# Recognizing a helical surface of aspartate kinase

A surface built from helices and loops poses a mixed chemical problem. Its nonpolar side chains invite burial, but the polar groups among them need new partners once water is displaced. Here the surface belongs to aspartate kinase from Thermoplasmatales, and its partner is an 86-residue minibinder. Every structure and every change in binding described below is predicted, not measured.

Target sequence: MTKISDAVKVIVENNLVYSLSISSGMCNYTKLAQAIKSKVETMTGKDVKVNTIVKVLAGMKENAKSYDQSLDIFKKSSMTIEYKYNKVYCNNIREIPENSILVMKESNYYTCIANVNDEKSDFALIKILLPKESAFTPGLTLLITDYLMTYDIKFTNIYRLDTEIWIMIDNTNAGKALYHLSSLFYS

Starting binder: MKLTLLEKLFFVYLKYVVRKKLPKGSEERKKYIKAIDDPLFQKIFLKELGKKFQKSEMYPSEEEQEKKLMKLIREVYKEYKRQGGN

Structure prediction before any mutation:
Amino acid sequence: MTKISDAVKVIVENNLVYSLSISSGMCNYTKLAQAIKSKVETMTGKDVKVNTIVKVLAGMKENAKSYDQSLDIFKKSSMTIEYKYNKVYCNNIREIPENSILVMKESNYYTCIANVNDEKSDFALIKILLPKESAFTPGLTLLITDYLMTYDIKFTNIYRLDTEIWIMIDNTNAGKALYHLSSLFYS
Amino acid sequence: MKLTLLEKLFFVYLKYVVRKKLPKGSEERKKYIKAIDDPLFQKIFLKELGKKFQKSEMYPSEEEQEKKLMKLIREVYKEYKRQGGN
């Protein structure tokens, strides 16, 4: 069940006009809350008061400023791409591929990301190595998701490790993602 | 004028809206894409957009939002040219 605050954040973060309104300091929070109320109620399955949404919106101003801070960190990062990965779902530990680089135990199964050197692969992994001092900096993936979204570039998953971010992405989108992220971080 | 990262992303999106609403190769599309990259246009646009935010005019549905953005581009372009743009 989606929390009201999470629903509001998703709606705003997926709309650059809403995000820009908030970051500019010129946002009429009551009017924006009224405009998104129906969508928030659909996403959460709850009746939601406008003032509840206003409180969440008012708190989001700080997040918009974090994009510049995130970009400063990414300018110090390095980025590589590695091909020949697949996502594999396993019911038990014995099925986990030996070449797995990431294994997540979920409620009823394991999700594995594995290198498949000798097999056909539909996925690539973009790896971003962050500065050591950024290991606990929150919110770095937000910039990536928003930037890729503005170019309508879909990815399968994004994983935040301590000093690395891994983006699992279909081969057909990988080159575009690499180009645009490189342009944002290093130009 | 230095743009924040969010403002830079916004102008990328604005060019996408122009490309969606106007035919490929049209002179109107070409002039707006060029103008959106110009700092003078960007300055005027952000000022006028801020006025729209204060008047609560930019919070409709996504489809209506794109139409309002195109209208604003056309209005700002006239002022941009009046101020010696391009």

Each round makes substitutions in the reference, the best binder so far, and ranks the variant against it. Residues belong to the binder unless identified as the target's.

## Round 1

For L to M at position 5 with Y to F at position 13, the predicted verdict is neutral. In helix 1, M5 still lies against target Y67 and L143, but gives up target L71 and a backbone hydrogen bond to target D68. F13 covers target L16 as tyrosine does, suggesting that the hydroxyl is dispensable. The reference stands.

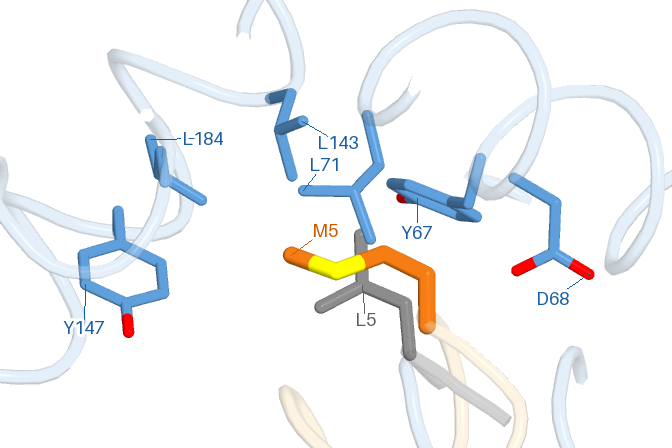
L to M at position 5, with the old side chain gray, the new one orange, and target residues including Y67, L71 and L143 blue. These views use one predicted model apiece and draw its polar contacts as dashes; the text goes by what most predictions agree on, which may be fewer bonds.

## Round 2

T to Y at position 4 with S to Y at position 56: a worse binder, by prediction. Loop position 4 only grazes the target with either side chain. S56, however, hydrogen-bonds to target N28 and rests against target K31, whereas Y56 finds no stable partner. Y59 also loses its hydrogen bond to target S21. These losses may explain the decline, and neither substitution is kept.

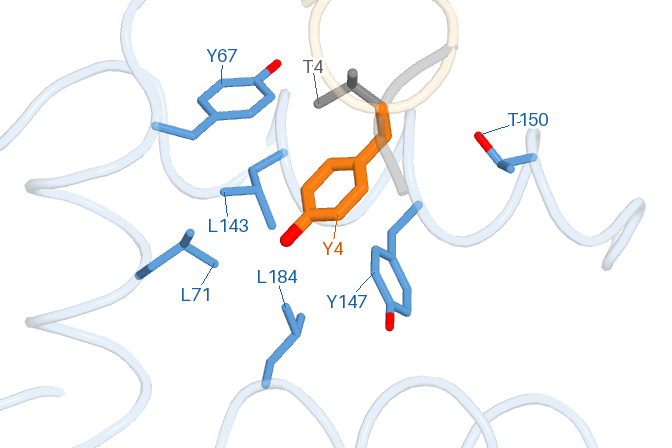
T to Y at position 4, with the old binder superposed on the new pose and target Y67, L71 and L143 drawn.

## Round 3

Relative to the reference, P to V at position 60 strengthens the modelled association. Both loop residues make a backbone hydrogen bond to target Y18, but nearby M58 now settles against target V17. Removing the proline ring may let the loop adjust to the surface. This variant becomes the reference.

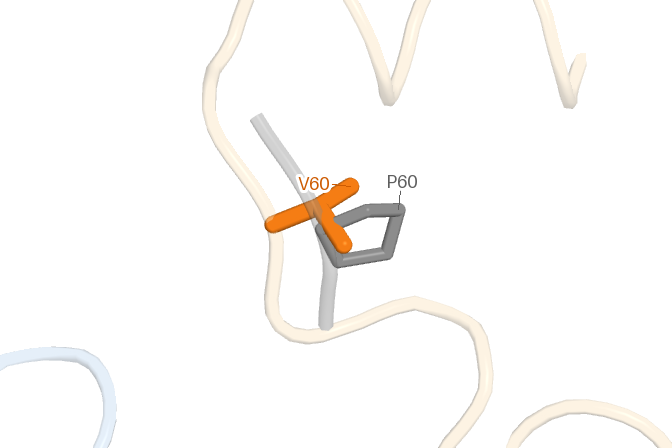
P to V at position 60, with no target residue near enough to be drawn.

## Round 4

The binder with F to L at position 53 and Q to L at position 65 is a far weaker predicted hit. From helix 3, F53 spans target V17, L20, S21 and M26, of which the smaller leucine reaches only S21. In helix 4, L65 retains target V17 but cannot replace glutamine's hydrogen bond to target N15. Either loss could matter, and the reference is unchanged.

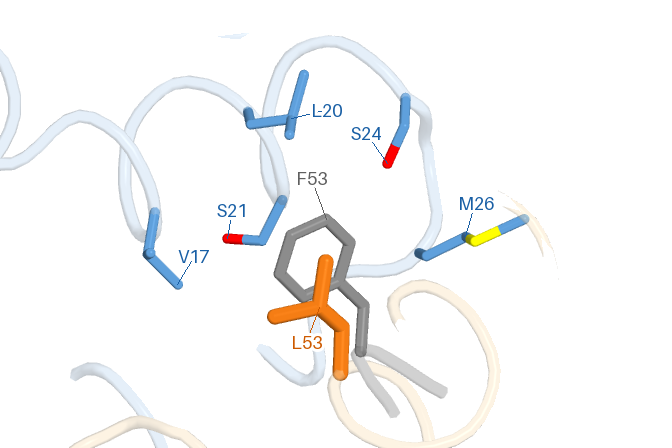
F to L at position 53, with target V17, L20, S21 and M26.

## Round 5

According to the prediction, the variant with L to N at position 9 and L to K at position 69 binds far worse. In the reference, L9 lies against target L16 and Y147, while L69 in helix 4 skims target V17. The variant cannot be placed reliably and is dropped. Polar replacements might disturb the interface or the binder's own fold.

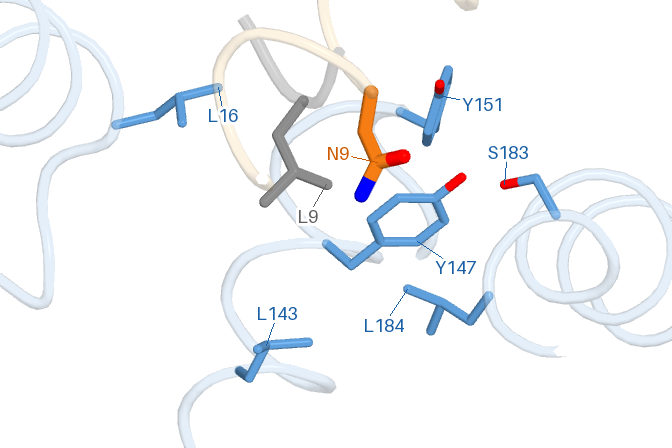
L to N at position 9, with target L16, L143 and Y147.

## Round 6

In a word, the computed effect of L to F at position 9 with G to N at position 50 is neutral. F9 keeps target L16 and trades target Y147 for L143 and D146. N50, in helix 3, makes fuller contact with target M26. The added surface brings no evident advantage, so the reference stays.

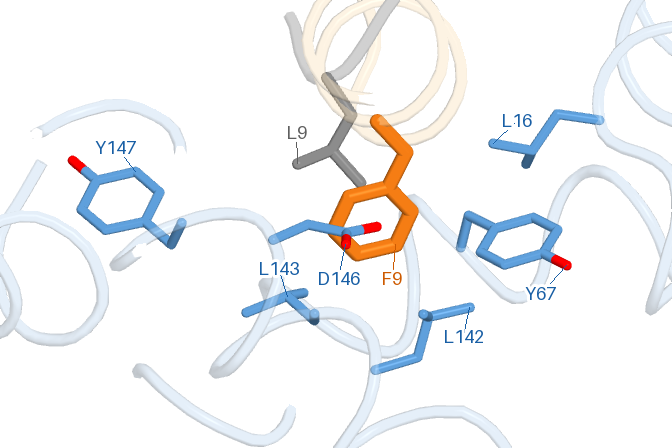
L to F at position 9, with target L16, L143, D146 and Y147.

## Round 7

For E to F at position 7 with Q to W at position 65, the predicted verdict is strongly unfavorable. E7 only brushes target L20, whereas Q65 engages target N15 and V17. An indole may fit poorly where the slender amide sits, but without a dependable pose the cause remains uncertain. Both substitutions are discarded.

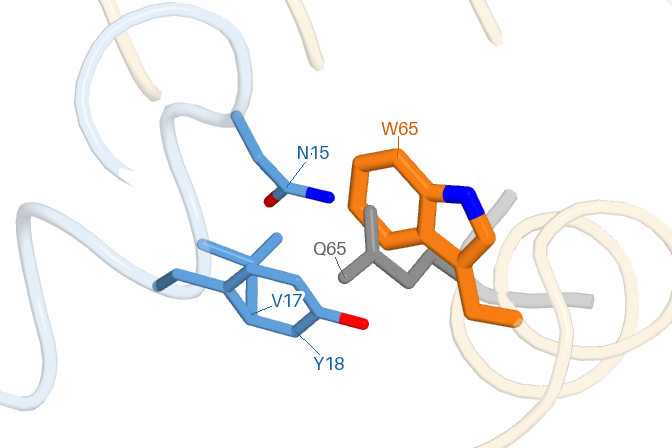
Q to W at position 65, with target N15, V17 and Y18.

## Round 8

F to R at position 10: a far worse binder in the calculation. F10, in helix 1, covers target L20, and the arginine variant yields no trustworthy placement. Exchanging a nonpolar ring for a charge plausibly carries a desolvation cost that goes unrepaid in this sequence. The reference holds.

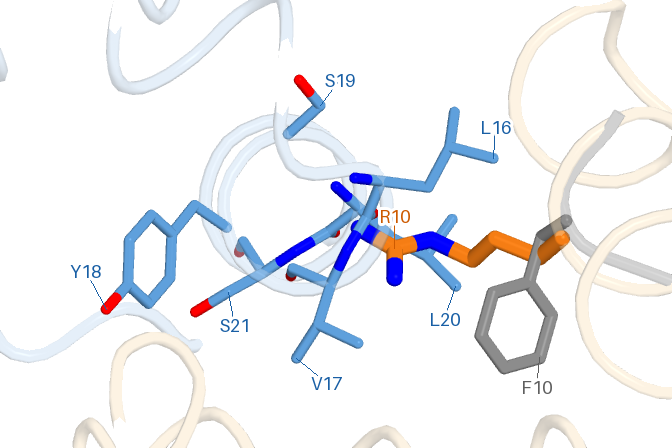
F to R at position 10, with the variant superposed on the earlier pose and target L16, S19 and L20 drawn.

## Round 9

Relative to the reference, Y to Q at position 16 with S to G at position 56 strengthens the predicted association. Position 16 remains marginal, near target T150. G56 contacts target K31 more lightly than serine does, but the Q54 backbone gains hydrogen bonds to target N28 and the backbone of target M26, and Y59 closes against target S21. Glycine's flexibility may permit this fit, although neither substitution is tested alone. Both are carried forward.

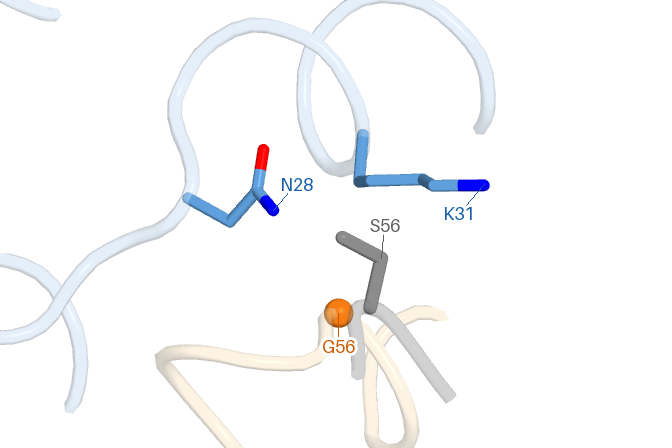
S to G at position 56, with target N28 and K31.

## Round 10

The binder with K to D at position 2 and Y to W at position 59 is computed to be a far weaker hit. Position 2 has no lasting target contact in either form. Y59 nestles among target Y18, S21, N28, K31 and L32, hydrogen-bonding to target S21 and the backbone of target N28. W59 instead meets target V17 and makes a backbone hydrogen bond to target Y18, while M58 takes up target K31 and L32. The larger ring seems unable to occupy tyrosine's site, and the variant is set aside.

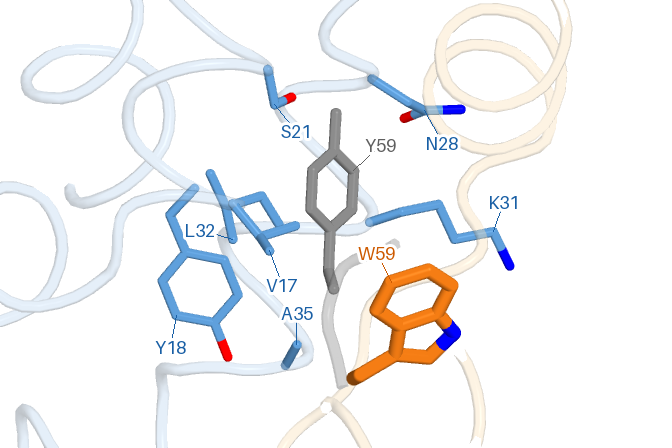
Y to W at position 59, with target V17, Y18, S21, N28, K31 and L32.

## Round 11

According to the prediction, the variant with F to N at position 10 and Y to L at position 59 binds far worse. It lacks both the ring that covers target L20 and the phenol that bonds to target S21 and N28. Its pose is too uncertain to apportion the loss, and the reference remains.

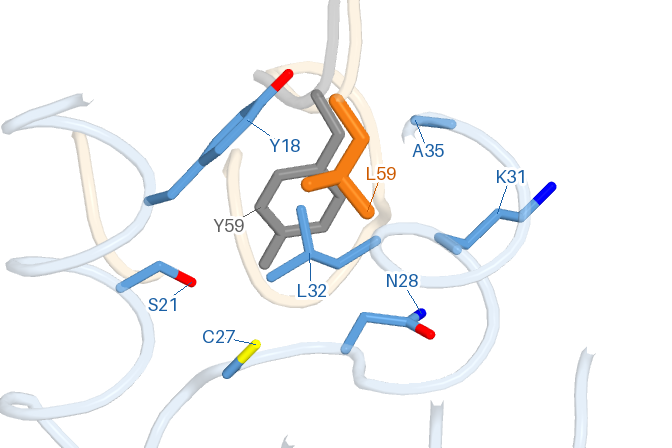
Y to L at position 59, with the variant superposed on the earlier pose and target Y18, S21, N28 and L32 drawn.

## Round 12

In brief, G to Y at position 56 with Y to R at position 59 is predicted to be far worse. Y56 leans on target K31 and R59 on target Y18 and A35, but the hydrogen bonds of Y59 disappear, as do those of the Q54 backbone. The new packing apparently cannot replace that polar network. Neither substitution is retained.

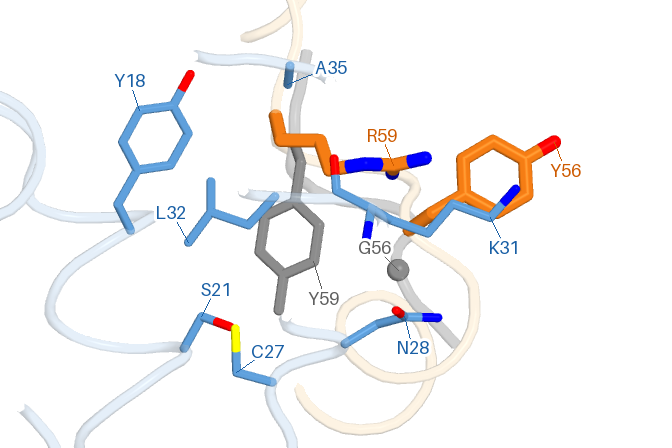
Y to R at position 59 and G to Y at position 56, with target Y18, N28, K31 and A35.

## Round 13

For M to D at position 58, the modelled verdict is unfavorable. Methionine lies against target V17, which aspartate scarcely reaches. A short, charged side chain is probably a poor partner for this nonpolar spot, and the reference keeps M58.

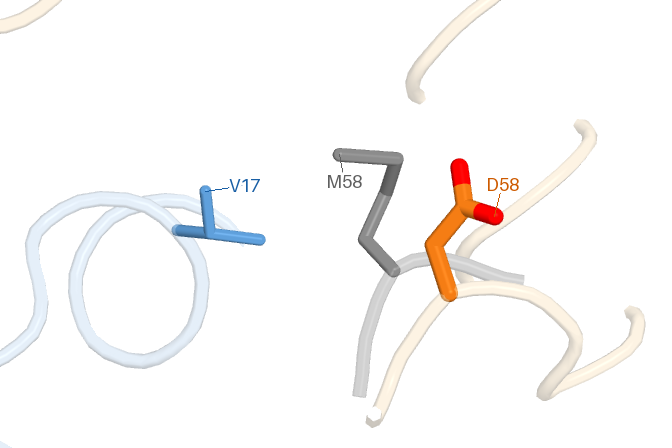
M to D at position 58, with target V17.

## Round 14

L to A at position 9: essentially no change in predicted binding. Leucine's contact with target Y147 gives way to glancing contacts with target L16 and T150. Bulk here thus appears unnecessary, which suggests that the loss in round 5 reflects asparagine's properties, K69, or both. The reference is unchanged.

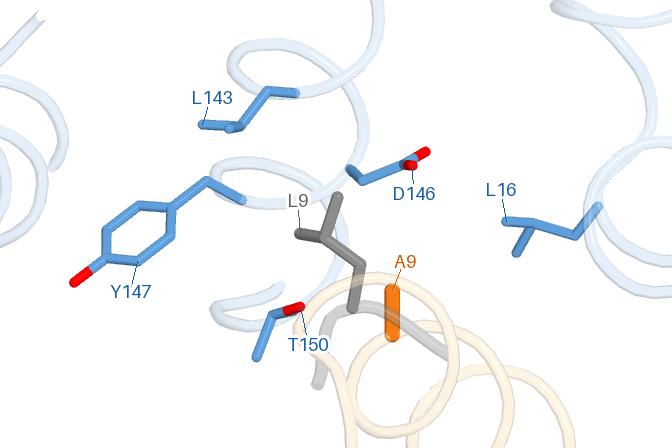
L to A at position 9, with target L16, Y147 and T150.

## Round 15

Relative to the reference, V to R at position 12 with F to L at position 53 weakens the computed association. R12 gains a hydrogen bond to target Y151 but leaves target T150. L53 retains target S21 and M26 while losing target V17 and L20, a loss shared with round 4. That recurrence implicates the missing ring without isolating it. The variant is dropped.

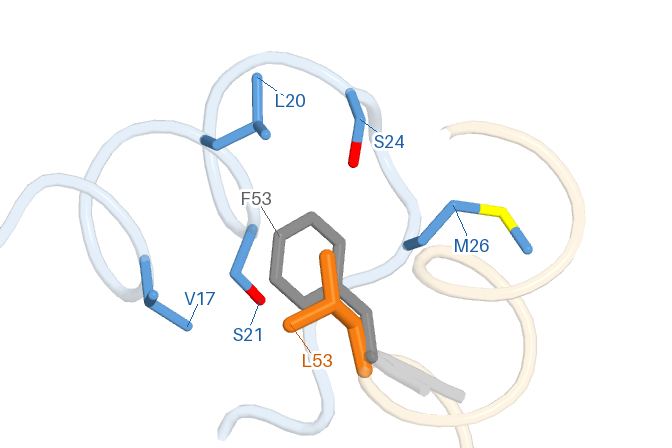
F to L at position 53, with target V17, L20, S21 and M26.

## Round 16

In a word, the prediction for F to R at position 10 with M to F at position 58 is better. R10 stretches along target L16 and L20, hydrogen-bonds to target S19 and the backbone of target L16, and forms a salt bridge with target D146. F58 preserves the contact with target V17, while L6 loses target S19.

Arginine now has polar partners that could repay its desolvation, yet the same substitution fares far worse in round 8. The two variants differ at positions 16, 56 and 58, and the contacts do not reveal which difference is decisive. Both substitutions enter the reference.

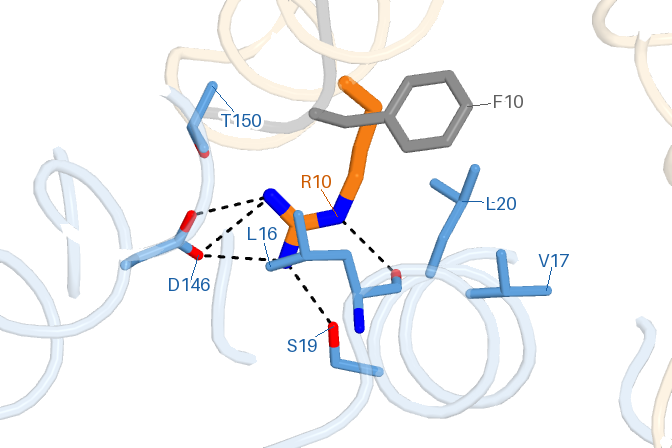
F to R at position 10, with target L16, S19, L20 and D146.

## What the site asks of a binder

The round 16 variant, carrying R10, Q16, G56, F58 and V60, is the best of the series. It is predicted to bind far better than the start, with a confidently modelled interface.

Final binder: MKLTLLEKLRFVYLKQVVRKKLPKGSEERKKYIKAIDDPLFQKIFLKELGKKFQKGEFYVSEEEQEKKLMKLIREVYKEYKRQGGN

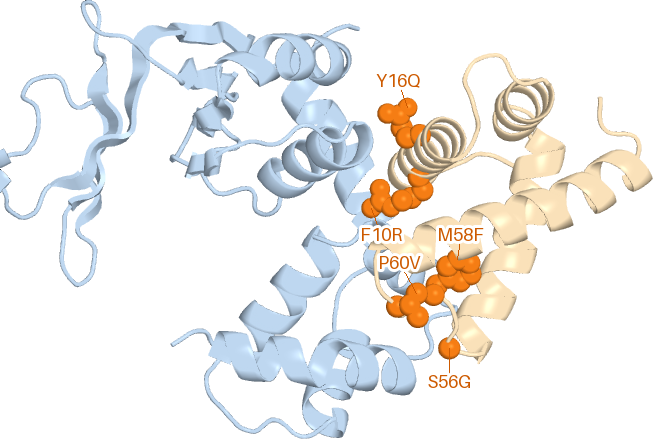
The final complex, with the target pale blue, the binder pale orange, and side chains that differ from the start as orange spheres.

The predictions favor aromatic residues matched to their surroundings: F53 across target V17, L20 and M26, and Y59 combining packing with hydrogen bonds to target S21 and N28. They also favor the Q65 amide beside target N15. Every variant that replaces one of these three ranks lower, though always with a second substitution present. In the loop, they prefer valine to proline at 60, a nonpolar residue at 58 and, as tested alongside Q16, glycine at 56. They argue against aspartate at 58 and, less directly, tyrosine at 56.

Along helix 1, the favored design presents L5, L6, V12 and Y13 to largely nonpolar target side chains, while position 9 tolerates both small and large nonpolar residues. Position 10 can offer phenylalanine to target L20, but the predictions support arginine there only in a sequence where it finds polar partners such as target S19 and D146.